# Substitutions in a minibinder against a bacterial DUF4325 domain-containing protein

Target, a bacterial DUF4325 domain-containing protein (possibly a single domain of it): MVIELKKYGDVLTSRPAGKEAFLTMSAYNLKDINEDEKIEIDFNGIKVLTPSWADEVVTKIAVRFKNVTLINTENSSVQATLKTLREYSDLKI

Starting minibinder, 66 residues: SFRERVRRILEYLYELYAFGEIEEFAKELKREAKNSGSRKIRIAYEAYKKKPSSPFPYLQIFLFQF

Co-folded model of the target and the binder:
């Protein structure tokens, strides 16, 4: 399964917006998905990502599912955000 | 609320920096450090004065906390 973050916008900020995005994903994309299923989180098209938004989405997916891969993570704010989540939150990938 | 105002200011500053709008970032950072009443924004401004790239790690940590 591929989750395209750009479907939620190209400027992904604020924790409340991240919480809404995760609720939407849970209802439409992650419903009835086995924890062993391969999930790719696609950062293509993201121009701004904050750690607060990503902690509500990326961290939660990575904790819930066993086989998560992050793809197209070249953007500098994405790189900085992933580093923050690995250091201060539960992102282990 | 004051907390929500500070959050919106930090998000705007982060957005300016991430888009490469460095001149506007510096202008807004200075203004909000003087006017917002936020210790977080003042810390970022003091870091900026020492080294212009220094505020970004602080913005990461501060935004993570919201």
């Amino acid at each position: 399964m591929v989750i395209e973050l750009k479907k939620y916008g190209d400027v992904l900020t604020s924790r409340p917006a991240g919480k809404e995005a995760f609720l939407t994903m849970s209802a439409y994309n992650l419903k009835d998905i086995n924890e062993d299923e391969k999930i790719e989180i696609d950062f293509n098209g993201i121009k701004v990502l904050t750690p607060s938004w990503a902690d509500e989405v990326v961290t939660k997916i990575a904790v819930r599912f066993k086989n998560v891969t992050l793809i197209n993570t070249e953007n500098s704010s994405v790189q900085a955000t992933l580093k923050t989540l690995r250091e201060y939150s539960d992102l282990k990938i | 609320s004051f907390r929500e105002r500070v959050r919106r200011i930090l998000e705007y500053l982060y957005e300016l920096y991430a888009f490469g709008e460095i001149e506007e970032f510096a202008k807004e950072l200075k203004r909000e450090a003087k006017n917002s009443g936020s210790r977080k924004i003042r810390i970022a401004y003091e870091a900026y004065k020492k080294k212009p790239s220094s505020p970004f790690p602080y913005l990461q940590i501060f935004l993570f906390q919201f």

The site on the target combined loops and helices. The loops supplied Val11, Thr13, Ser14, the stretch from Lys47 to Thr50, and Ser89. The helices supplied Arg15, Pro51, Ser52, Asp55, Ser77, Ala80, Thr81, Thr84, Leu85 and Tyr88. The binder faced this surface with its first and fourth helices and its C-terminal tail.

All structures and binding outcomes described here were computed, not measured. Each step made one substitution in the running best, which at first was the starting design.

## Step 1: Tyr14 to Ser

Changing binder Tyr14 to Ser gave a far poorer predicted binder, and tyrosine was kept. From the first helix, the tyrosine had rested against target Val48, Leu49, Thr50 and Ser77 and hydrogen-bonded to Thr81 and the Leu49 backbone. The variant could not be placed reliably on the target. Serine also has a hydroxyl, but was probably too short to reach those partners.

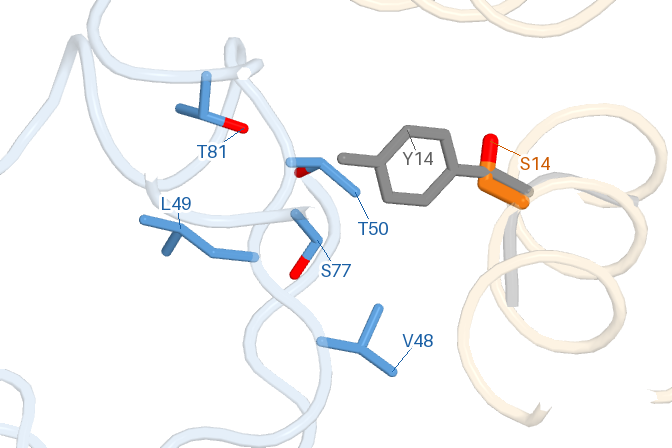
Tyr14 to Ser, overlaid on the earlier design's pose, with the old side chain in gray, the new one in orange, and target Val48, Leu49, Thr50, Ser77 and Thr81 in blue. Throughout, dashed lines are the polar contacts of just the one model drawn; the text follows the consensus of the predictions, so the two can differ.

## Step 2: Glu15 to Phe

Glu15 to Phe, also in the binder's first helix, was predicted to destabilize the complex and was dropped. Glutamate had lain against target Val11, while the variant had no well-defined binding position. A nonpolar residue can suit a neighbouring valine, but the rigid ring may have been too bulky here.

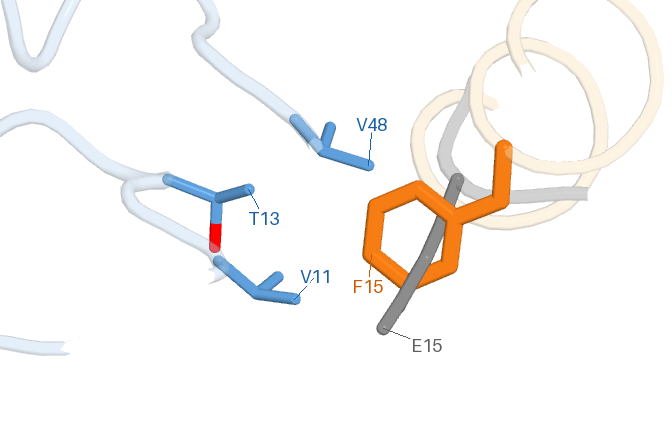
Glu15 to Phe beside target Val11, Thr13 and Val48.

## Step 3: Phe66 to Arg

With Phe66 to Arg at its C-terminus, the design was expected to be a much weaker binder, so the starting design remained the running best. The backbone of Phe66 had hydrogen-bonded to target Arg15, and no dependable complex emerged after the change. Arginine has the same backbone atoms, which suggests a side-chain effect, perhaps repulsion between the positive charges.

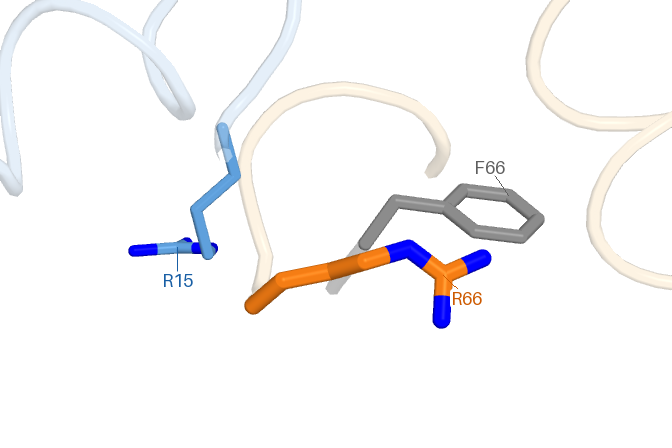
Phe66 to Arg, superimposed on the earlier design's pose, with target Arg15.

## Step 4: Pro55 to Val

Pro55 to Val produced a better predicted binder, which became the running best. Neither residue at this position in the binder's fourth helix made lasting contact with the target, so contacts did not explain the gain. Proline restricts the backbone and lacks an amide hydrogen, and replacing it may have let the helix settle more favourably.

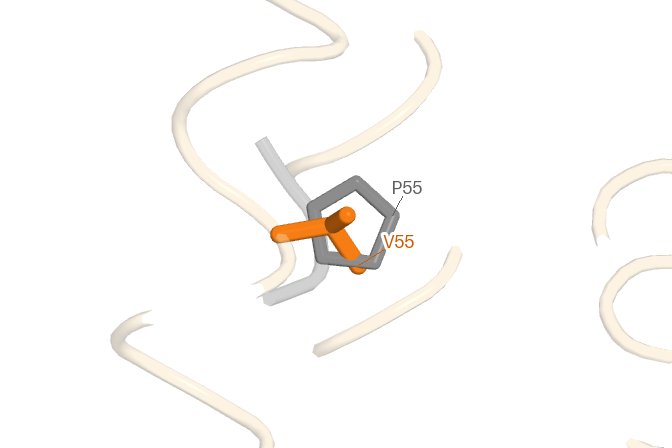
Pro55 to Val, with no target residue near enough to be drawn.

## Step 5: Tyr14 to Leu

Replacing binder Tyr14 with Leu was predicted to destabilize the complex greatly, and the running best stood. The model found no convincing placement for the variant. Leucine kept some nonpolar bulk, but could offer neither a flat ring to the target's Val48 to Thr50 loop nor a hydroxyl to Thr81. Hydrophobicity alone was apparently insufficient.

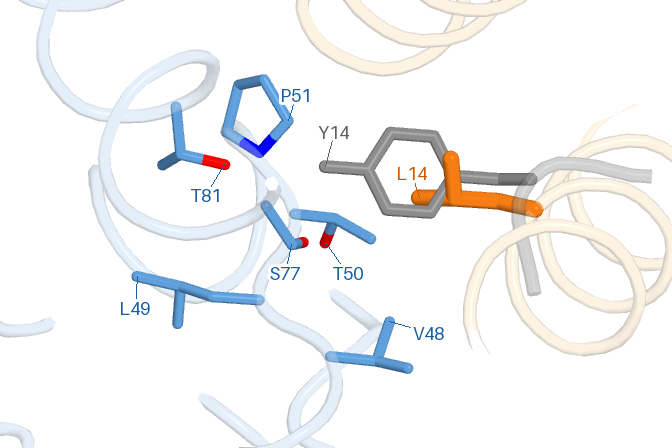
Tyr14 to Leu among target Val48, Leu49, Thr50, Pro51, Ser77 and Thr81.

## Step 6: Tyr14 to Gln

The Tyr14 to Gln variant was a far poorer predicted binder and was set aside. Its position on the target was uncertain. An amide could in principle replace the tyrosine's hydrogen bonds to target Leu49 and Thr81, but the shorter, flexible glutamine probably could not hold it in place or cover the same surface.

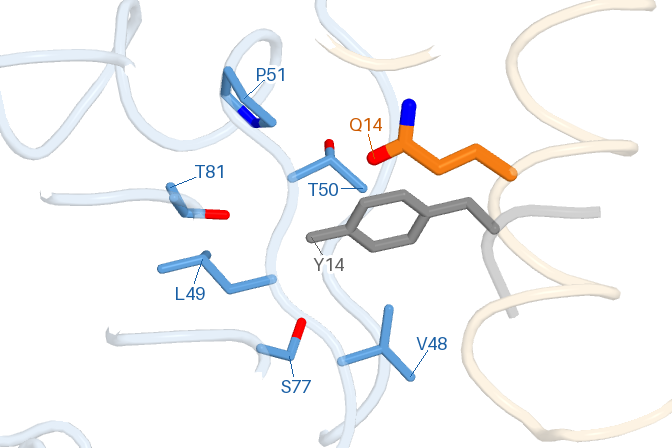
Tyr14 to Gln, shown with target Val48 through Pro51, Ser77 and Thr81.

## Step 7: Tyr14 to Glu

A much weaker binder was expected from Tyr14 to Glu, which was not kept. The tyrosine's fit between the target's Leu49 loop and Thr81 gave way to an unreliable model of the complex. Besides removing the ring, the substitution may have added the cost of taking a charged group out of water.

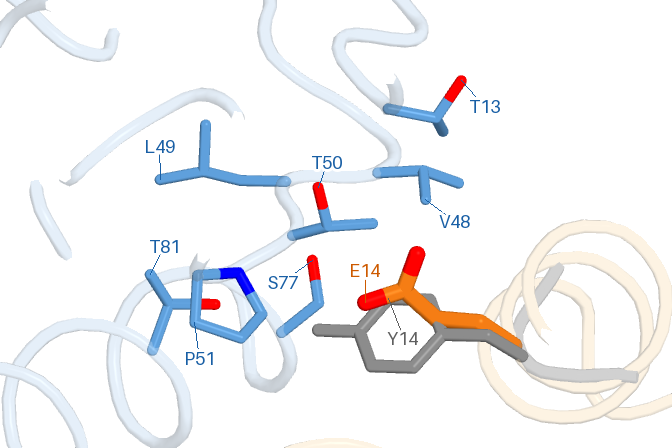
Tyr14 to Glu, laid over the earlier design's pose, with target Thr13, Val48 through Pro51, Ser77 and Thr81.

## Step 8: Glu11 to Asn

In the binder's first helix, Glu11 to Asn was predicted to destabilize the complex severely, so glutamate stayed. It had leaned on target Ser14, whereas the variant could not be positioned with confidence. Asparagine is both shorter and uncharged, and this step alone could not separate the two effects.

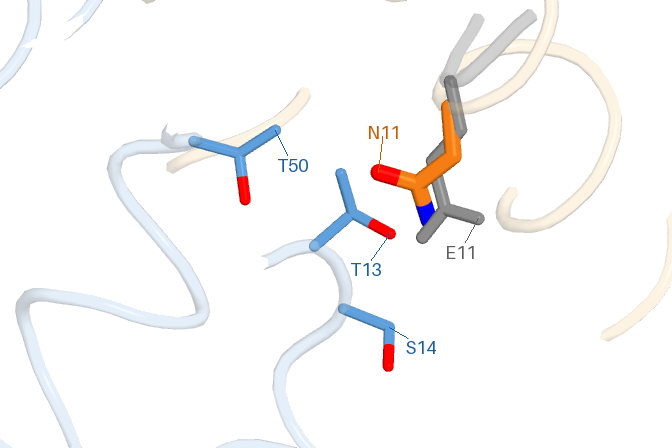
Glu11 to Asn near target Thr13, Ser14 and Thr50.

## Step 9: Glu15 to Thr

Glu15 to Thr made the design a far better predicted binder and was carried forward with Val55. The glutamate had pressed against target Val11 and Thr13, while threonine only grazed those residues and Val48. The gain therefore came with lighter contact. One plausible reading is that a long, charged side chain was a liability beside these valines, and a compact, neutral one relieved it.

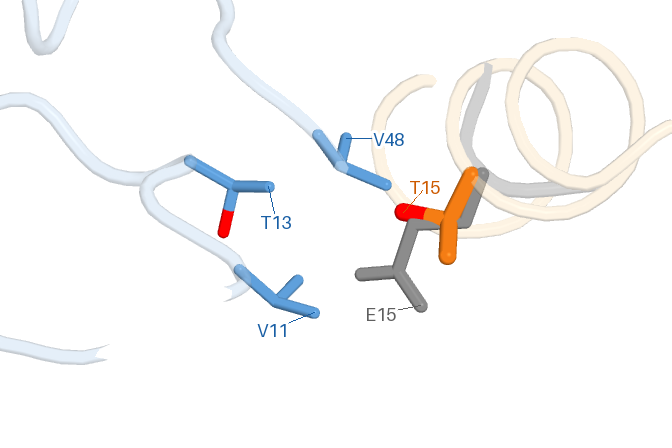
Glu15 to Thr with target Val11, Thr13 and Val48.

## Step 10: Glu11 to Ser

Substituting Ser for binder Glu11 yielded a far poorer predicted binder, leaving the running best unchanged. In the design carrying Thr15, the glutamate lay against both Thr13 and Ser14 of the target. The serine variant had no trustworthy placement, possibly because so small a side chain could not span the gap to that loop.

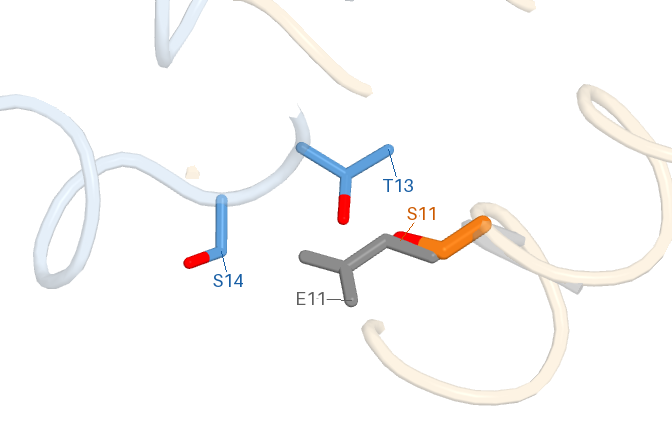
Glu11 to Ser opposite target Thr13 and Ser14.

## Step 11: Glu11 to Asp

The design carrying Glu11 to Asp was expected to be a much weaker binder and was discarded. Aspartate still touched target Thr13 but no longer met Ser14, and a new contact between binder Arg7 and target Pro16 did not compensate. Charge alone was thus not enough. Glutamate's extra methylene probably mattered, through reach or a greater preference for helices.

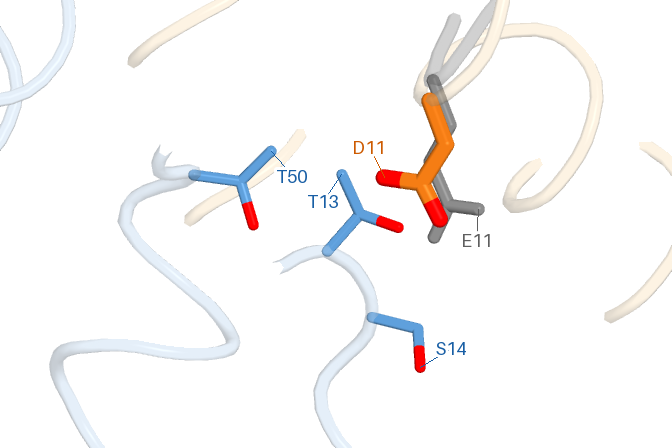
Glu11 to Asp alongside target Thr13, Ser14 and Thr50.

## Step 12: Tyr14 to Ala

A large destabilization of the complex was predicted for binder Tyr14 to Ala, and tyrosine was retained. No clear binding arrangement remained. A methyl group cannot hydrogen-bond to target Leu49 or Thr81, and it probably left bare most of the surface that the ring had covered on Val48, Thr50 and Ser77.

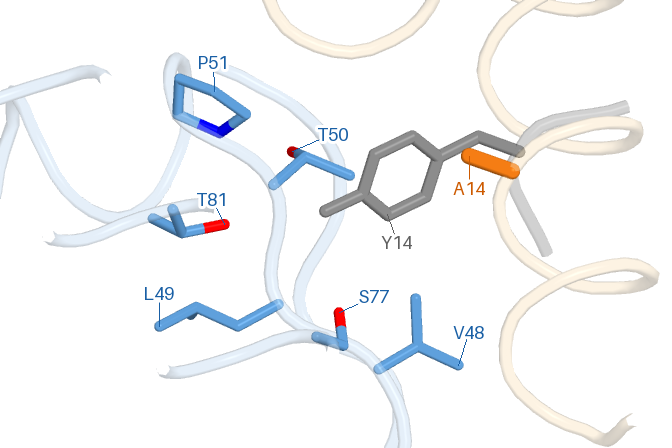
Tyr14 to Ala facing target Val48 through Pro51, Ser77 and Thr81.

## Step 13: Phe56 to Ser

Phe56 to Ser, in the binder's fourth helix, gave a poorer predicted binder and was not adopted. The ring had covered target Ser77 and Ala80, while serine made no persistent contact. Binder Tyr14 also changed partners: it gained a hydrogen bond to target Ser77, but lost its packing against Leu49 and its bonds to Thr81 and the Leu49 backbone. Phe56 may therefore have helped hold the tyrosine in position.

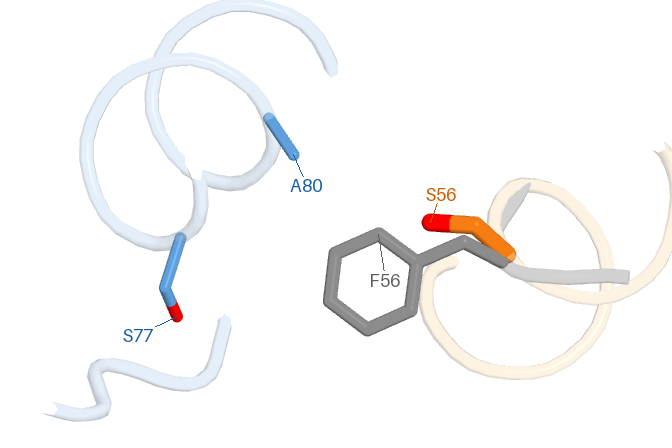
Phe56 to Ser next to target Ser77 and Ala80.

## Step 14: Phe19 to Leu

Phe19 to Leu was predicted to stabilize the complex, and it joined Thr15 and Val55 in the running best. From the binder's first helix, phenylalanine had touched target Val11, Lys47 and Val48, whereas leucine met only Val48. The reduced contact did not itself explain the gain, though a smaller aliphatic side chain may have fitted against Val48 with less strain.

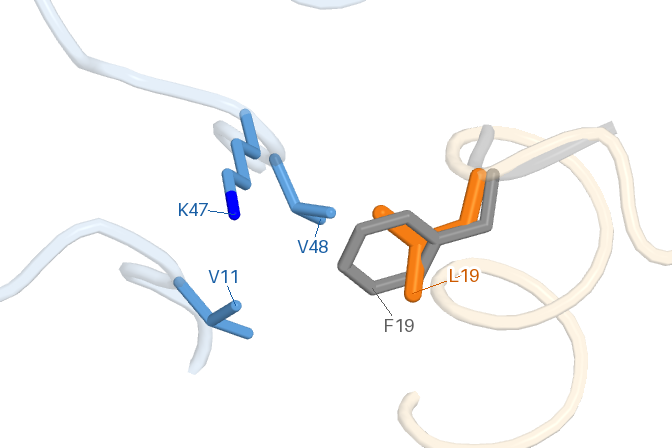
Phe19 to Leu with target Val11, Lys47 and Val48.

## Step 15: Thr15 to Ile

Changing binder Thr15 to Ile left predicted binding about the same, so threonine stayed. Isoleucine sat against target Val11 and Thr13, which threonine had only brushed, but binder Glu11 lost its contact with Thr13. These changes may have offset each other. Both residues are neutral and beta-branched, and threonine's hydroxyl appeared dispensable.

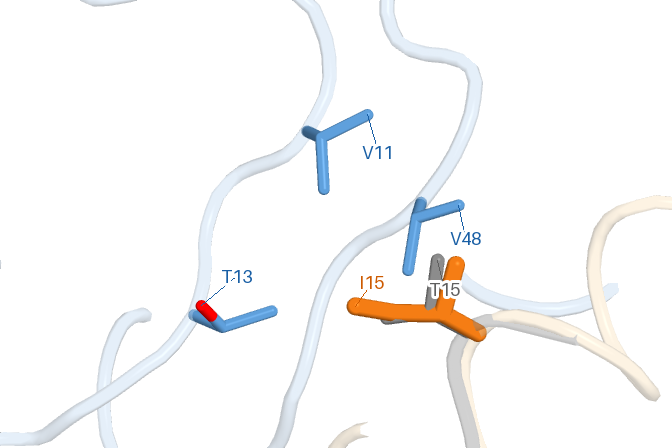
Thr15 to Ile near target Val11, Thr13 and Val48.

## Step 16: Ser54 to Thr

The Ser54 to Thr variant was an essentially equivalent predicted binder and did not replace the running best. Neither side chain engaged the target consistently from this spot in the binder's fourth helix, so the added methyl group presumably had little to act on.

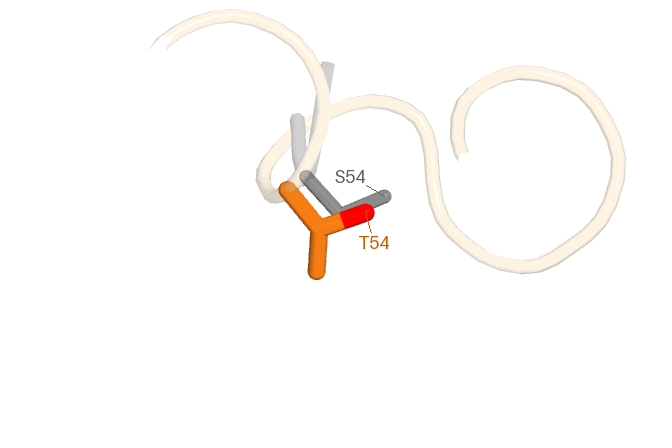
Ser54 to Thr, with no target residue close enough to show.

## Step 17: Leu63 to Ser

Leu63 to Ser was expected to make a weaker binder, and leucine was kept. In the binder's fourth helix, it had rested on target Thr50 and Pro51. Serine retained Pro51 and formed a hydrogen bond to Ser52, but lost Thr50. Binder Tyr14 also lost contact with target Ser77, as did binder Phe64 with target Thr84. The new polar bond apparently could not repay the lost packing.

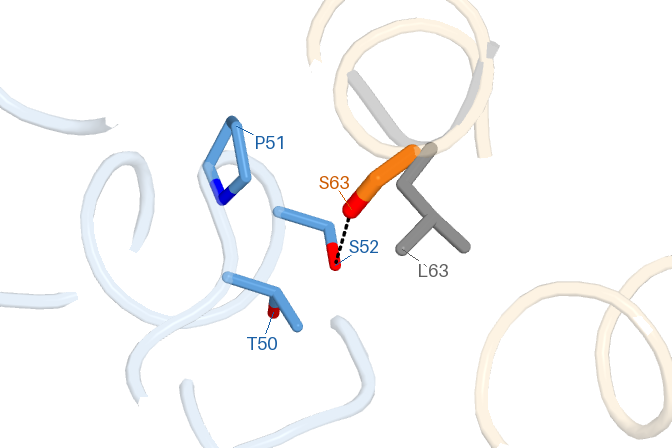
Leu63 to Ser beside target Thr50, Pro51 and Ser52.

## Step 18: Lys51 to Ile

Lys51 to Ile, in a binder loop, resulted in a far poorer predicted binder and was dropped. The lysine had no stable contact with the target, yet the variant could not be placed reliably, so the contacts offered no explanation. A branched, nonpolar residue may have disturbed the loop leading into the fourth helix.

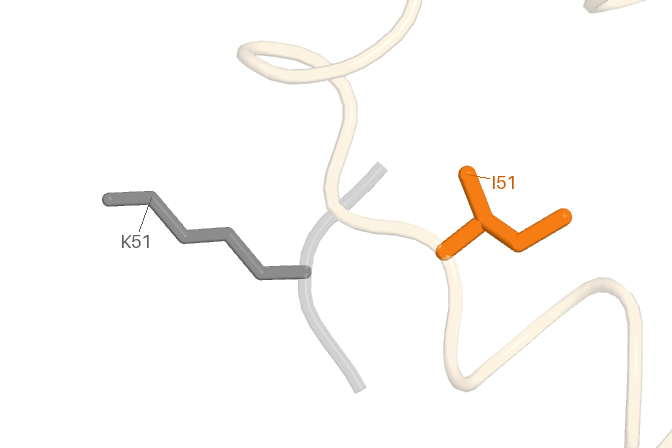
Lys51 to Ile, overlaid on the earlier design's pose, with no target residue within drawing range.

## Step 19: Glu11 to Tyr

Replacing binder Glu11 with Tyr was predicted to destabilize the complex, and the running best was retained. Tyrosine kept the contacts with target Thr13 and Ser14 and added a hydrogen bond to the Arg15 backbone. Binder Gln60 gained packing against target Thr84, and the backbone of binder Leu63 bonded to target Ser52. These additions did not account for the decline. It was milder than with Asn, Ser or Asp, which suggests that reach helped, although a neutral ring was no full substitute for glutamate.

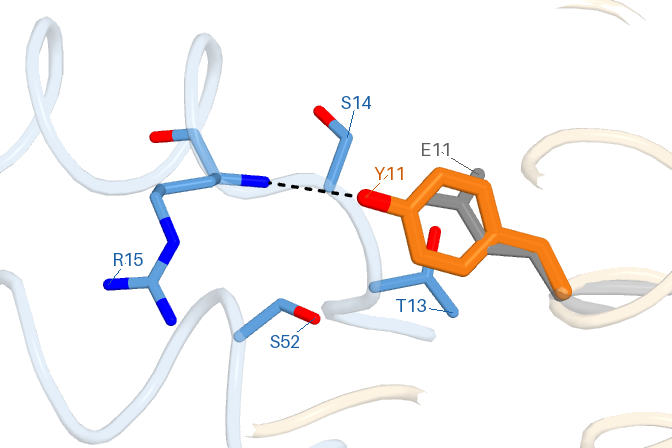
Glu11 to Tyr among target Thr13, Ser14, Arg15 and Ser52.

## The final design: Glu15 to Thr, Phe19 to Leu and Pro55 to Val

The best design overall was the one reached in step 14. It was a far better predicted binder than the start, and its interface was modelled with confidence.

Final sequence: SFRERVRRILEYLYTLYALGEIEEFAKELKREAKNSGSRKIRIAYEAYKKKPSSVFPYLQIFLFQF

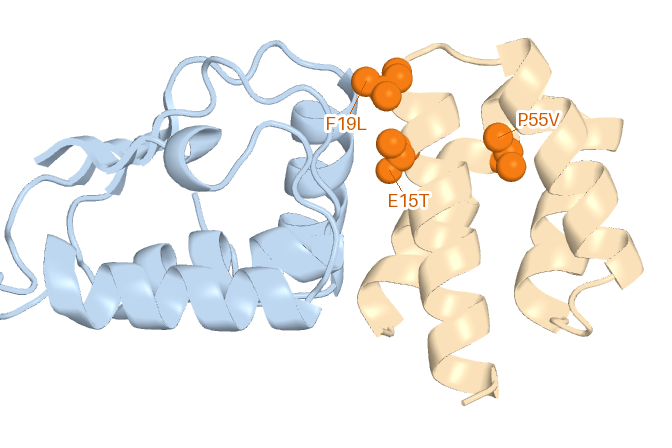
The whole final complex, with the target in pale blue, the binder in pale orange, and the substituted Thr15, Leu19 and Val55 side chains as orange spheres.

## What this target wants from a binder

The predictions favoured tyrosine at binder position 14, lying against target Val48 through Pro51 and Ser77 and hydrogen-bonding to Thr81 and the Leu49 backbone. Small, aliphatic, amide and acidic replacements all fared far worse. Along the same helix, they favoured glutamate at 11, long enough to reach target Thr13 and Ser14, and neutral, beta-branched Thr or Ile at 15, with Glu and Phe best avoided there. Leucine was preferred to phenylalanine at 19, where it joined binder Ala18 against target Val48.

On the fourth helix, the predictions favoured nonpolar bulk over serine, with Phe56 against target Ser77 and Ala80 and Leu63 against Thr50 and Pro51. Binder Gln60 hydrogen-bonded to target Thr81 and Thr84, Ile61 met target Tyr88, and Phe64 lay among target Pro51, Asp55, Thr84, Leu85, Tyr88 and Ser89. These three binder positions were never varied, so their preferences remained untested. The backbones of binder Phe64 and Phe66 bonded to target Arg15, and arginine at 66 was strongly disfavoured.

Away from the interface, valine was favoured over proline at binder position 55, and lysine over isoleucine at 51. Added contacts alone were an unreliable guide: the predictions favoured keeping Glu11, Tyr14, Phe56 and Leu63 while trimming the side chains at 15 and 19 beside the target's Val11 and Val48.